# Antibody substitutions against a DUF1657 domain-containing protein

Our target is a DUF1657 domain-containing protein: MTIVSNLKSCIASMKGAKESLSRLVLLSSADQAKRAFHESMMEMEEIEQDLTKRLAVIERKKPQYKS

We start from this antibody Fv, numbered sequentially along each chain: VH: EVKLLESGGGLVQPGGSLKLSCAASGFTFSDSRMNWVRQAPGKGLEWIGEISKRGVVVNYTPSLKDKFIISRDNAKNTLYLQMIKVRSEDTALYYCVRTDTETTSLDSWGQGTLVTVSA VL: QAVVTQESALTTSPGETVTLTCRSSTGAVANEYFANWVQEKPDHLFTGLIGGTNVRVPGVPARFSGSLIGDKAALTITGAQTEDEAIYFCALEGYKTYVFGGGTKLTVL

Predicted starting complex, target first:
Amino acid sequence: MTIVSNLKSCIASMKGAKESLSRLVLLSSADQAKRAFHESMMEMEEIEQDLTKRLAVIERKKPQYKS
Amino acid sequence: EVKLLESGGGLVQPGGSLKLSCAASGFTFSDSRMNWVRQAPGKGLEWIGEISKRGVVVNYTPSLKDKFIISRDNAKNTLYLQMIKVRSEDTALYYCVRTDTETTSLDSWGQGTLVTVSA
Amino acid sequence: QAVVTQESALTTSPGETVTLTCRSSTGAVANEYFANWVQEKPDHLFTGLIGGTNVRVPGVPARFSGSLIGDKAALTITGAQTEDEAIYFCALEGYKTYVFGGGTKLTVL
Repeated sequence: MTIVSNLKSCIASMKGAKESLSRLVLLSSADQAKRAFHESMMEMEEIEQDLTKRLAVIERKKPQYKS
Repeated sequence: EVKLLESGGGLVQPGGSLKLSCAASGFTFSDSRMNWVRQAPGKGLEWIGEISKRGVVVNYTPSLKDKFIISRDNAKNTLYLQMIKVRSEDTALYYCVRTDTETTSLDSWGQGTLVTVSA
Repeated sequence: QAVVTQESALTTSPGETVTLTCRSSTGAVANEYFANWVQEKPDHLFTGLIGGTNVRVPGVPARFSGSLIGDKAALTITGAQTEDEAIYFCALEGYKTYVFGGGTKLTVL
């Protein structure tokens, strides 16, 4: 497995987890849990975007990793 | 004491650009999501957008997405709002607002900076 | 995008309990995640009161409380005081969005 392949897989997993947190905020009846899920989702979005920017840099510098 | 101080407002001609600043103090700026909100004369409040703690993610009101760029410089404890191709409808008080993540609240507001768009 | 509706004006008296409401055009407010309440006093002095639907911002008097009543968010002032005369805005926080209501002018006579 390449660094690019692993990074793409990581980003995809984070998108899935973020979507699950979004659903948990909507479905939860406990207010404290809703707030925790919401804040976790927002933090995960920022990490995902950082990784996406990192991937773009890697792919631009070494096109052979683009897949 | 949390303080938010907006600046950079003034008179601007239609089609012009303007960049607003918000100086923050009294809290760890990088631990908070930040917002811009505006109030046109005689109107209610309109949320412009929110920027994440490290500035990586910015969310906007959809109809305003192409009119504004929100950014932050955490080393300078400063939030920014770039206004693009302003129109008369953009005349308003512009407020810097903190999102407190512990309470999930818009808890602290600046005094606002006035932007007037006129020919 | 949701339209958020509040009463235009309400009148109360010192010592009375008053409830302001906030409704979303898209359905129950709980589906929008959270309600926020903000007080505006002259001249354009804004202060956060409630976030996360029912969490009081530190330093806000205990007479202010937030809740859900049916499909609406509510701000209740238990024992209103003359200094509570102000405009109160609701903001509904959803995924990547905030939408403000039109504000309620509260008069305390």

Every structure and every effect on binding here is a computed prediction, not a measurement.

## Light-chain N31T + Y33F + E93Q

We begin in the light chain, where Asn31 grazes target Leu26, Tyr33 hydrogen-bonds to target Ser22 and rests on Val25 and Leu26, and Glu93 hydrogen-bonds to target His38.

For N31T + Y33F + E93Q, the computed call is better, and this mutant becomes the parent, the design we build on. Light-chain Thr31 still grazes Leu26, Phe33 has no settled partner, and Gln93 keeps the His38 bond. A neutral amide may suit this acid-rich target, but we cannot separate the three substitutions.

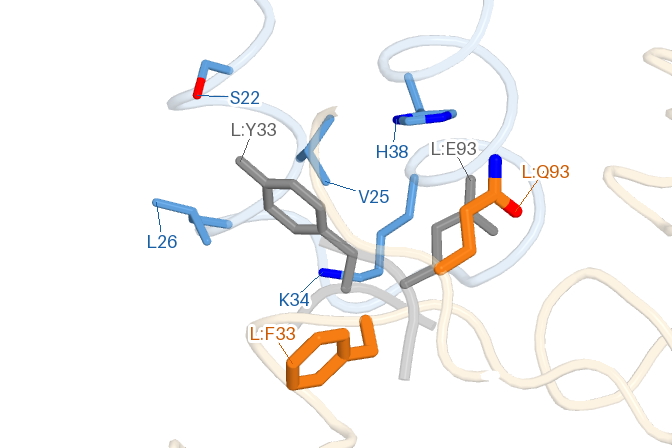
Light-chain Y33F + E93Q, with old side chains gray, new ones orange, and target Ser22, Val25, Leu26, Lys34 and His38 blue. Only one of the repeated predictions is pictured each time, with dashes for its possible hydrogen bonds; the text counts only contacts that most of the models share.

## Heavy-chain V56R + light-chain Q93Y

Heavy-chain Val56, in CDR-H2, lies against target Glu46, Gln49 and Asp50, with a backbone hydrogen bond to Glu46. Light-chain Gln93 holds target His38.

When V56R + Q93Y is applied, predicted binding weakens, so we keep the parent. The arginine forms a salt bridge with target Asp50 but approaches the like charge of target Lys53. The tyrosine touches His38 without hydrogen-bonding, and light-chain Tyr95 leaves target Met41. Either substitution could be responsible.

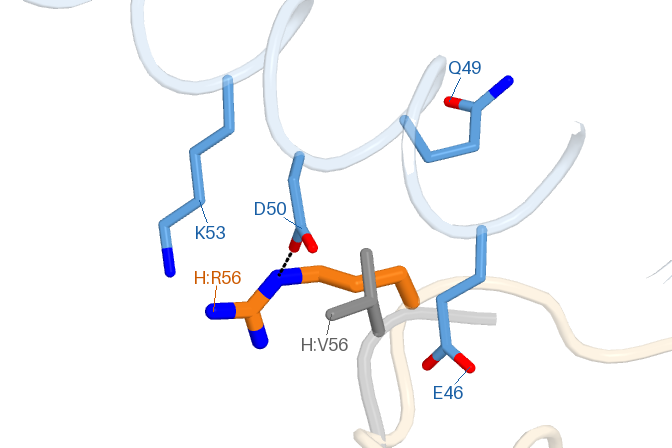
Heavy-chain V56R beside target Glu46, Gln49, Asp50 and Lys53.

## Heavy-chain S52D + T104I

Now take two heavy-chain hydroxyl residues. Ser52 hydrogen-bonds to target Glu46, while Thr104, in CDR-H3, bonds to target Glu39 and leans on Arg35.

Against the parent, S52D + T104I is predicted to be far weaker. There is no reliable bound structure to inspect. Placing an aspartate beside Glu46 plausibly causes repulsion, though the isoleucine may contribute.

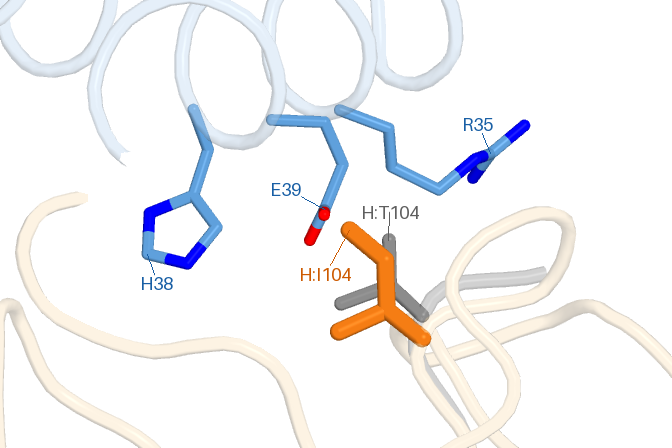
Heavy-chain T104I with target Arg35, His38 and Glu39.

## Light-chain G52R

Light-chain Gly52, in CDR-L2, only brushes target Arg35.

For G52R, the prediction is far worse, and the antibody cannot be placed with confidence. This substitution stands alone, so the loss belongs to it. Probably a long cation fits poorly where there was no side chain, especially near another arginine.

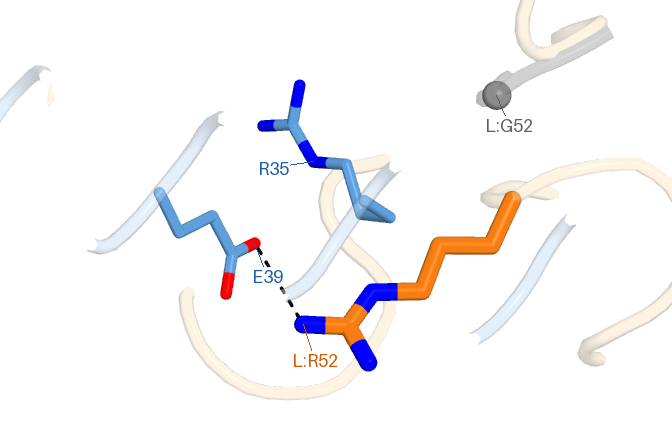
Light-chain G52R with target Arg35 and Glu39.

## Heavy-chain T103E + light-chain F34Y + Y95V

Heavy-chain Thr103 skims target Arg35. Light-chain Phe34 covers target Lys34, Arg35 and His38, and light-chain Tyr95 sits on target Met41.

With T103E + F34Y + Y95V applied, binding is expected to weaken sharply. The modelled arrangement is too uncertain to read contacts from. Disturbed aromatic packing is one possible cause, and the added negative charge is another.

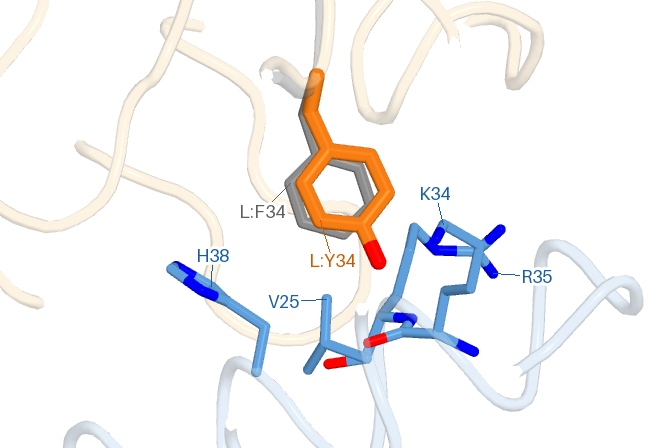
Light-chain F34Y, laid onto the parent's pose, with target Val25, Lys34, Arg35 and His38.

## Heavy-chain T103L + T104P

Back in CDR-H3, heavy-chain Thr103 hardly reaches target Arg35, while its neighbour Thr104 rests on that arginine and hydrogen-bonds to target Glu39.

Next to the parent, T103L + T104P is modelled as weaker. The leucine stays peripheral, and the proline touches Arg35 and Glu39 without the hydrogen bond. Heavy-chain Thr101 also loses Glu39, although light-chain Gly52 and Asn54 gain bonds to Arg35. The loop may sit less well over Glu39.

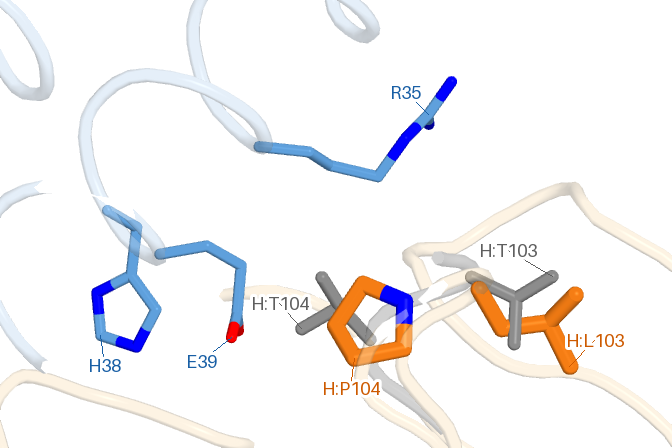
Heavy-chain T103L + T104P with target Arg35, His38 and Glu39.

## Heavy-chain T103W

What if we change only heavy-chain Thr103, with its faint contact to target Arg35?

For T103W, the computed call is worse. The tryptophan scarcely engages Arg35 either, and the same light-chain bonds to that arginine appear. These contacts do not explain the loss.

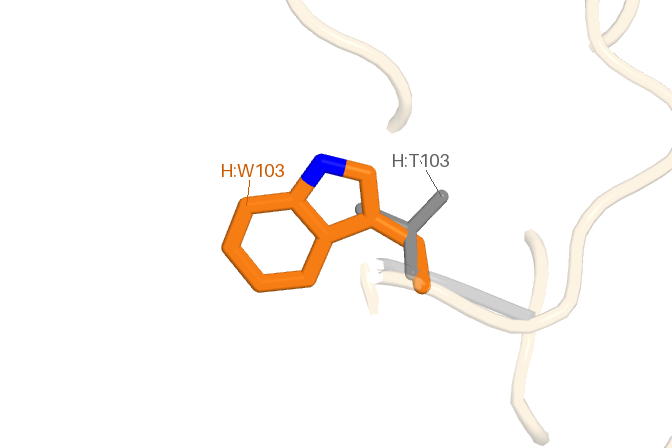
Heavy-chain T103W, with no target residue close enough to draw.

## Heavy-chain T104W

Now put tryptophan one position along, where heavy-chain Thr104 meets target Arg35 and hydrogen-bonds to Glu39.

When T104W is applied, predicted binding weakens greatly. The ring lies against Arg35, but the Glu39 bond is gone. Heavy-chain Arg33 also comes off target Met42, and light-chain Val55 off Arg35, suggesting that bulk here unsettles the surrounding interface.

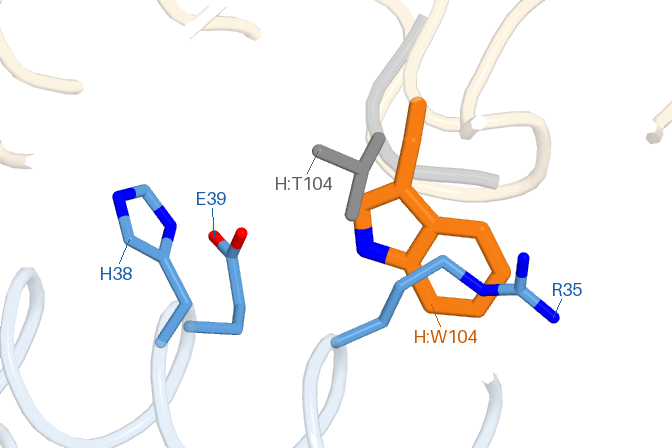
Heavy-chain T104W with target Arg35, His38 and Glu39.

## Heavy-chain T101V + light-chain F34V + G52N

Heavy-chain Thr101 touches target Glu39. Light-chain Phe34 spans target Lys34, Arg35 and His38, and light-chain Gly52 grazes Arg35.

Compared with the parent, T101V + F34V + G52N is predicted to be much weaker, with no trustworthy complex. Losing the ring or filling the space beside the glycine could each explain it, and we cannot exclude T101V.

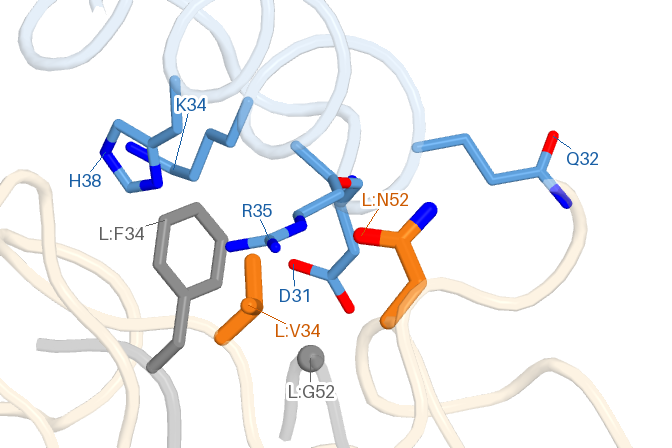
Light-chain F34V + G52N with target Asp31, Gln32, Lys34, Arg35 and His38.

## Heavy-chain E50R

Heavy-chain Glu50, in CDR-H2, makes only glancing contact with target Met42.

For E50R, the prediction is better, and we have a new parent. The arginine settles against Met42. Heavy-chain Arg33 gains a salt bridge to target Glu43, heavy-chain Lys53 gains one to target Glu39, and heavy-chain Glu102 makes a backbone hydrogen bond with target Arg35.

Some contacts go, including the bond from heavy-chain Thr104 to Glu39 and the bridge from light-chain Lys96 to target Glu45. Met42 is surrounded by glutamates on its helix, so a long positive side chain probably supplies both packing and a better charge match.

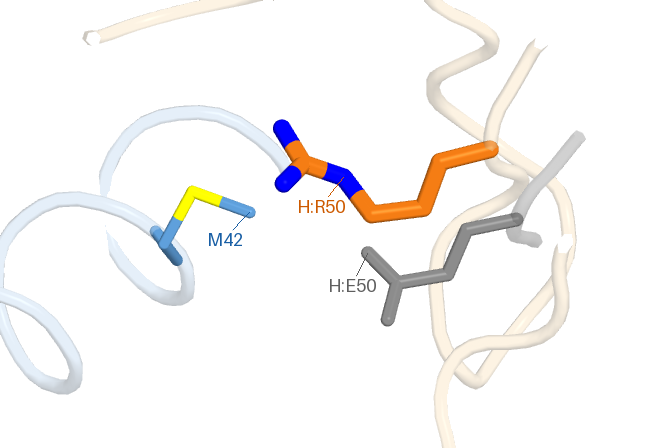
Heavy-chain E50R with target Met42.

## Light-chain T31D + N54V

Light-chain Thr31 brushes target Leu26, and light-chain Asn54 hydrogen-bonds to the backbone of target Ala30, in a loop.

With T31D + N54V, binding is expected to weaken, and the parent stays. The aspartate remains marginal, while the valine only skims target Asp31 and Arg35. Heavy-chain Glu102 and Thr104 also lose their hold on Arg35. Valine's side chain cannot hydrogen-bond, which is a likely cost, though the extra acid may matter too.

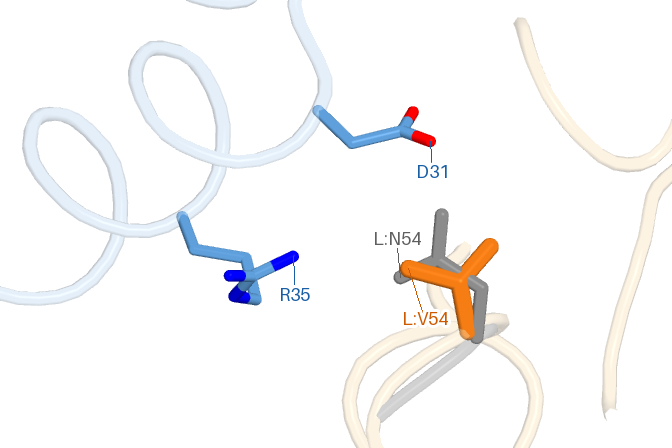
Light-chain N54V, with the parent laid onto the new pose, beside target Asp31 and Arg35.

## Light-chain E32M + K96N

Light-chain Glu32 lightly touches target Leu26 and Lys34, and light-chain Lys96 now only just reaches target Glu45.

Against the parent, E32M + K96N is predicted to be stronger, so we carry both forward. The methionine grazes Leu26, and the asparagine has no stable contact. Light-chain Tyr95 gains packing on target Ser22, while heavy-chain Thr104 loosens from target Arg35. Direct contacts explain little; perhaps removing these peripheral charges lets neighbouring residues settle.

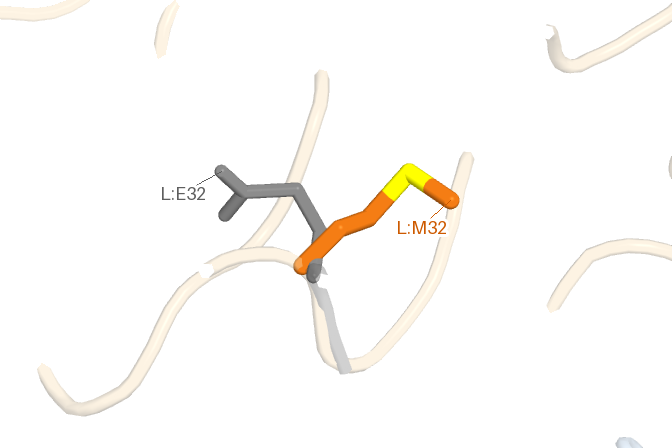
Light-chain E32M, with no target residue near enough to show.

## Heavy-chain G55L + V57K + light-chain N54K

Heavy-chain Gly55 makes a backbone hydrogen bond to target Glu46, and heavy-chain Val57 rests on target Glu45, Glu46 and Gln49. Light-chain Asn54 holds the backbone of target Ala30.

For G55L + V57K + N54K, the computed call is far worse. Yet the leucine meets target Glu46 and Ile47, heavy-chain Lys57 bridges to Glu45, and light-chain Lys54 bridges to target Asp31. Look at what disappears: the backbone bonds from heavy-chain positions 55 and 56 to Glu46, the bridge from heavy-chain Arg54 to target Asp50, and the Ala30 bond. The new charge pairs apparently cannot repay those losses, and the CDR-H2 turn may need its glycine.

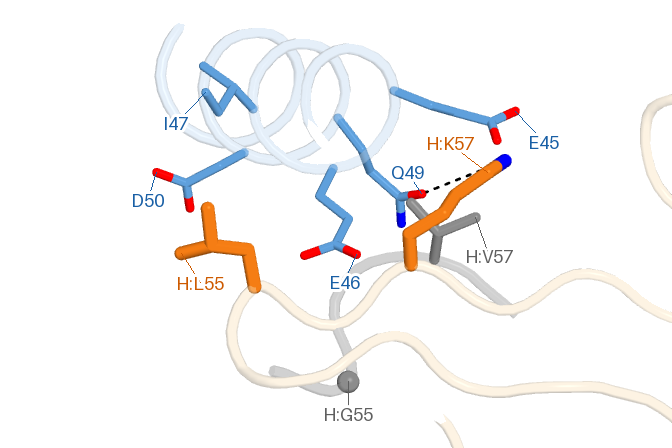
Heavy-chain G55L + V57K with target Glu45, Glu46, Ile47, Gln49 and Asp50.

## Heavy-chain R33N + light-chain F33V

Heavy-chain Arg33 bridges to target Glu39 and Glu43 and lies on Met42. In this parent, light-chain Phe33 nestles among target Val25, Leu26, His38 and Met41, with a backbone bond to Lys34.

When R33N + F33V is applied, modelled binding falls steeply. The asparagine loses the salt bridges, the valine retains only Val25 and His38, and light-chain Gln93 loses its His38 bond. Both replacements seem too short, though we cannot apportion the loss.

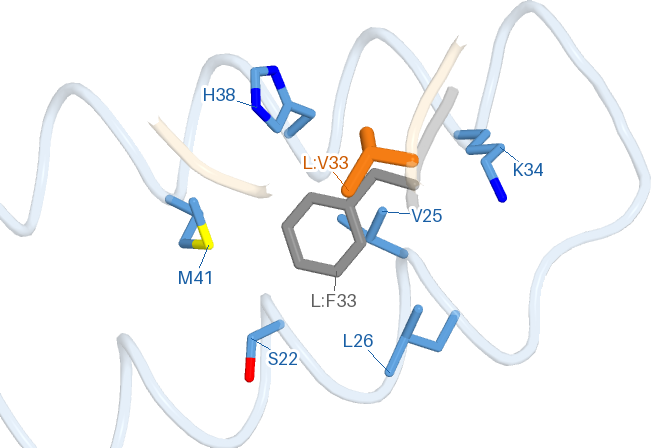
Light-chain F33V with target Ser22, Val25, Leu26, Lys34, His38 and Met41.

## Heavy-chain E102V + T103I + T104R

Heavy-chain Glu102 has a backbone bond with target Arg35. Heavy-chain Thr103 and Thr104 brush that arginine, the latter also grazing target His38.

Set beside the parent, E102V + T103I + T104R is predicted to be weaker, so we leave it behind. The new arginine bridges to target Glu39 and bonds to the Arg35 backbone, while the valine and isoleucine only skim Arg35. Heavy-chain Thr101 loses Glu39, and light-chain Thr53 and Asn54 release target Ala30. The larger residues may shift the neighbouring loops.

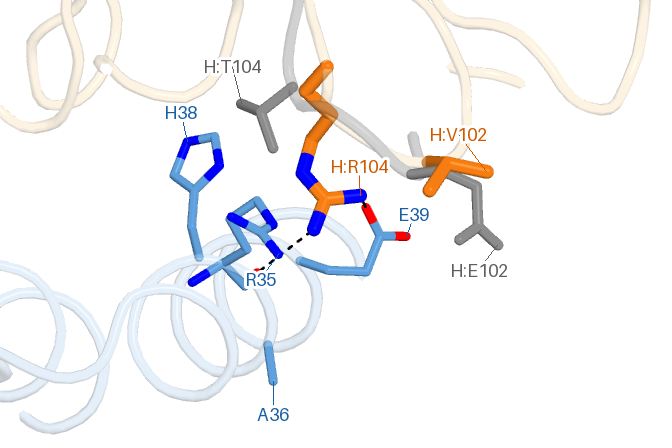
Heavy-chain E102V + T104R with target Arg35, Ala36, His38 and Glu39.

## The substitutions we carry forward

Our best design combines heavy-chain E50R with light-chain N31T + E32M + Y33F + E93Q + K96N. It is predicted to bind far better than the start, with a confidently modelled interface.

Here is its sequence: VH: EVKLLESGGGLVQPGGSLKLSCAASGFTFSDSRMNWVRQAPGKGLEWIGRISKRGVVVNYTPSLKDKFIISRDNAKNTLYLQMIKVRSEDTALYYCVRTDTETTSLDSWGQGTLVTVSA VL: QAVVTQESALTTSPGETVTLTCRSSTGAVATMFFANWVQEKPDHLFTGLIGGTNVRVPGVPARFSGSLIGDKAALTITGAQTEDEAIYFCALQGYNTYVFGGGTKLTVL

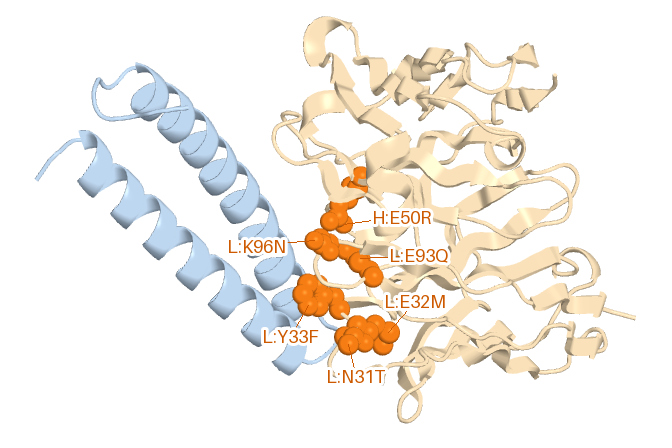
The whole final complex, with the target pale blue, the antibody pale orange, and side chains that differ from the start as orange spheres.

So what does this target want? Around target Glu39, Met42 and Glu43, the predictions favor long, positive side chains at heavy-chain 33, 50 and 53. They favor keeping heavy-chain Ser52, Arg54, Gly55, Val56 and Val57, which cradle target Glu46 through hydrogen bonds and packing.

In the light chain, they favor aromatics at 33, 34 and 95, against the target surface around Val25, His38 and Met41. Neutral amides at light-chain 93 and 54 serve target His38 and the Ala30 backbone, and uncharged residues do better together at light-chain 32 and 96. Much of this rests on grouped substitutions.

The clearest things to avoid are arginine at light-chain 52 and tryptophan at heavy-chain 103 or 104; an acid beside target Glu46 is also suspect. And be wary of gaining a salt bridge by disturbing a well-seated loop, because here the predictions repeatedly favor the loop as it stands.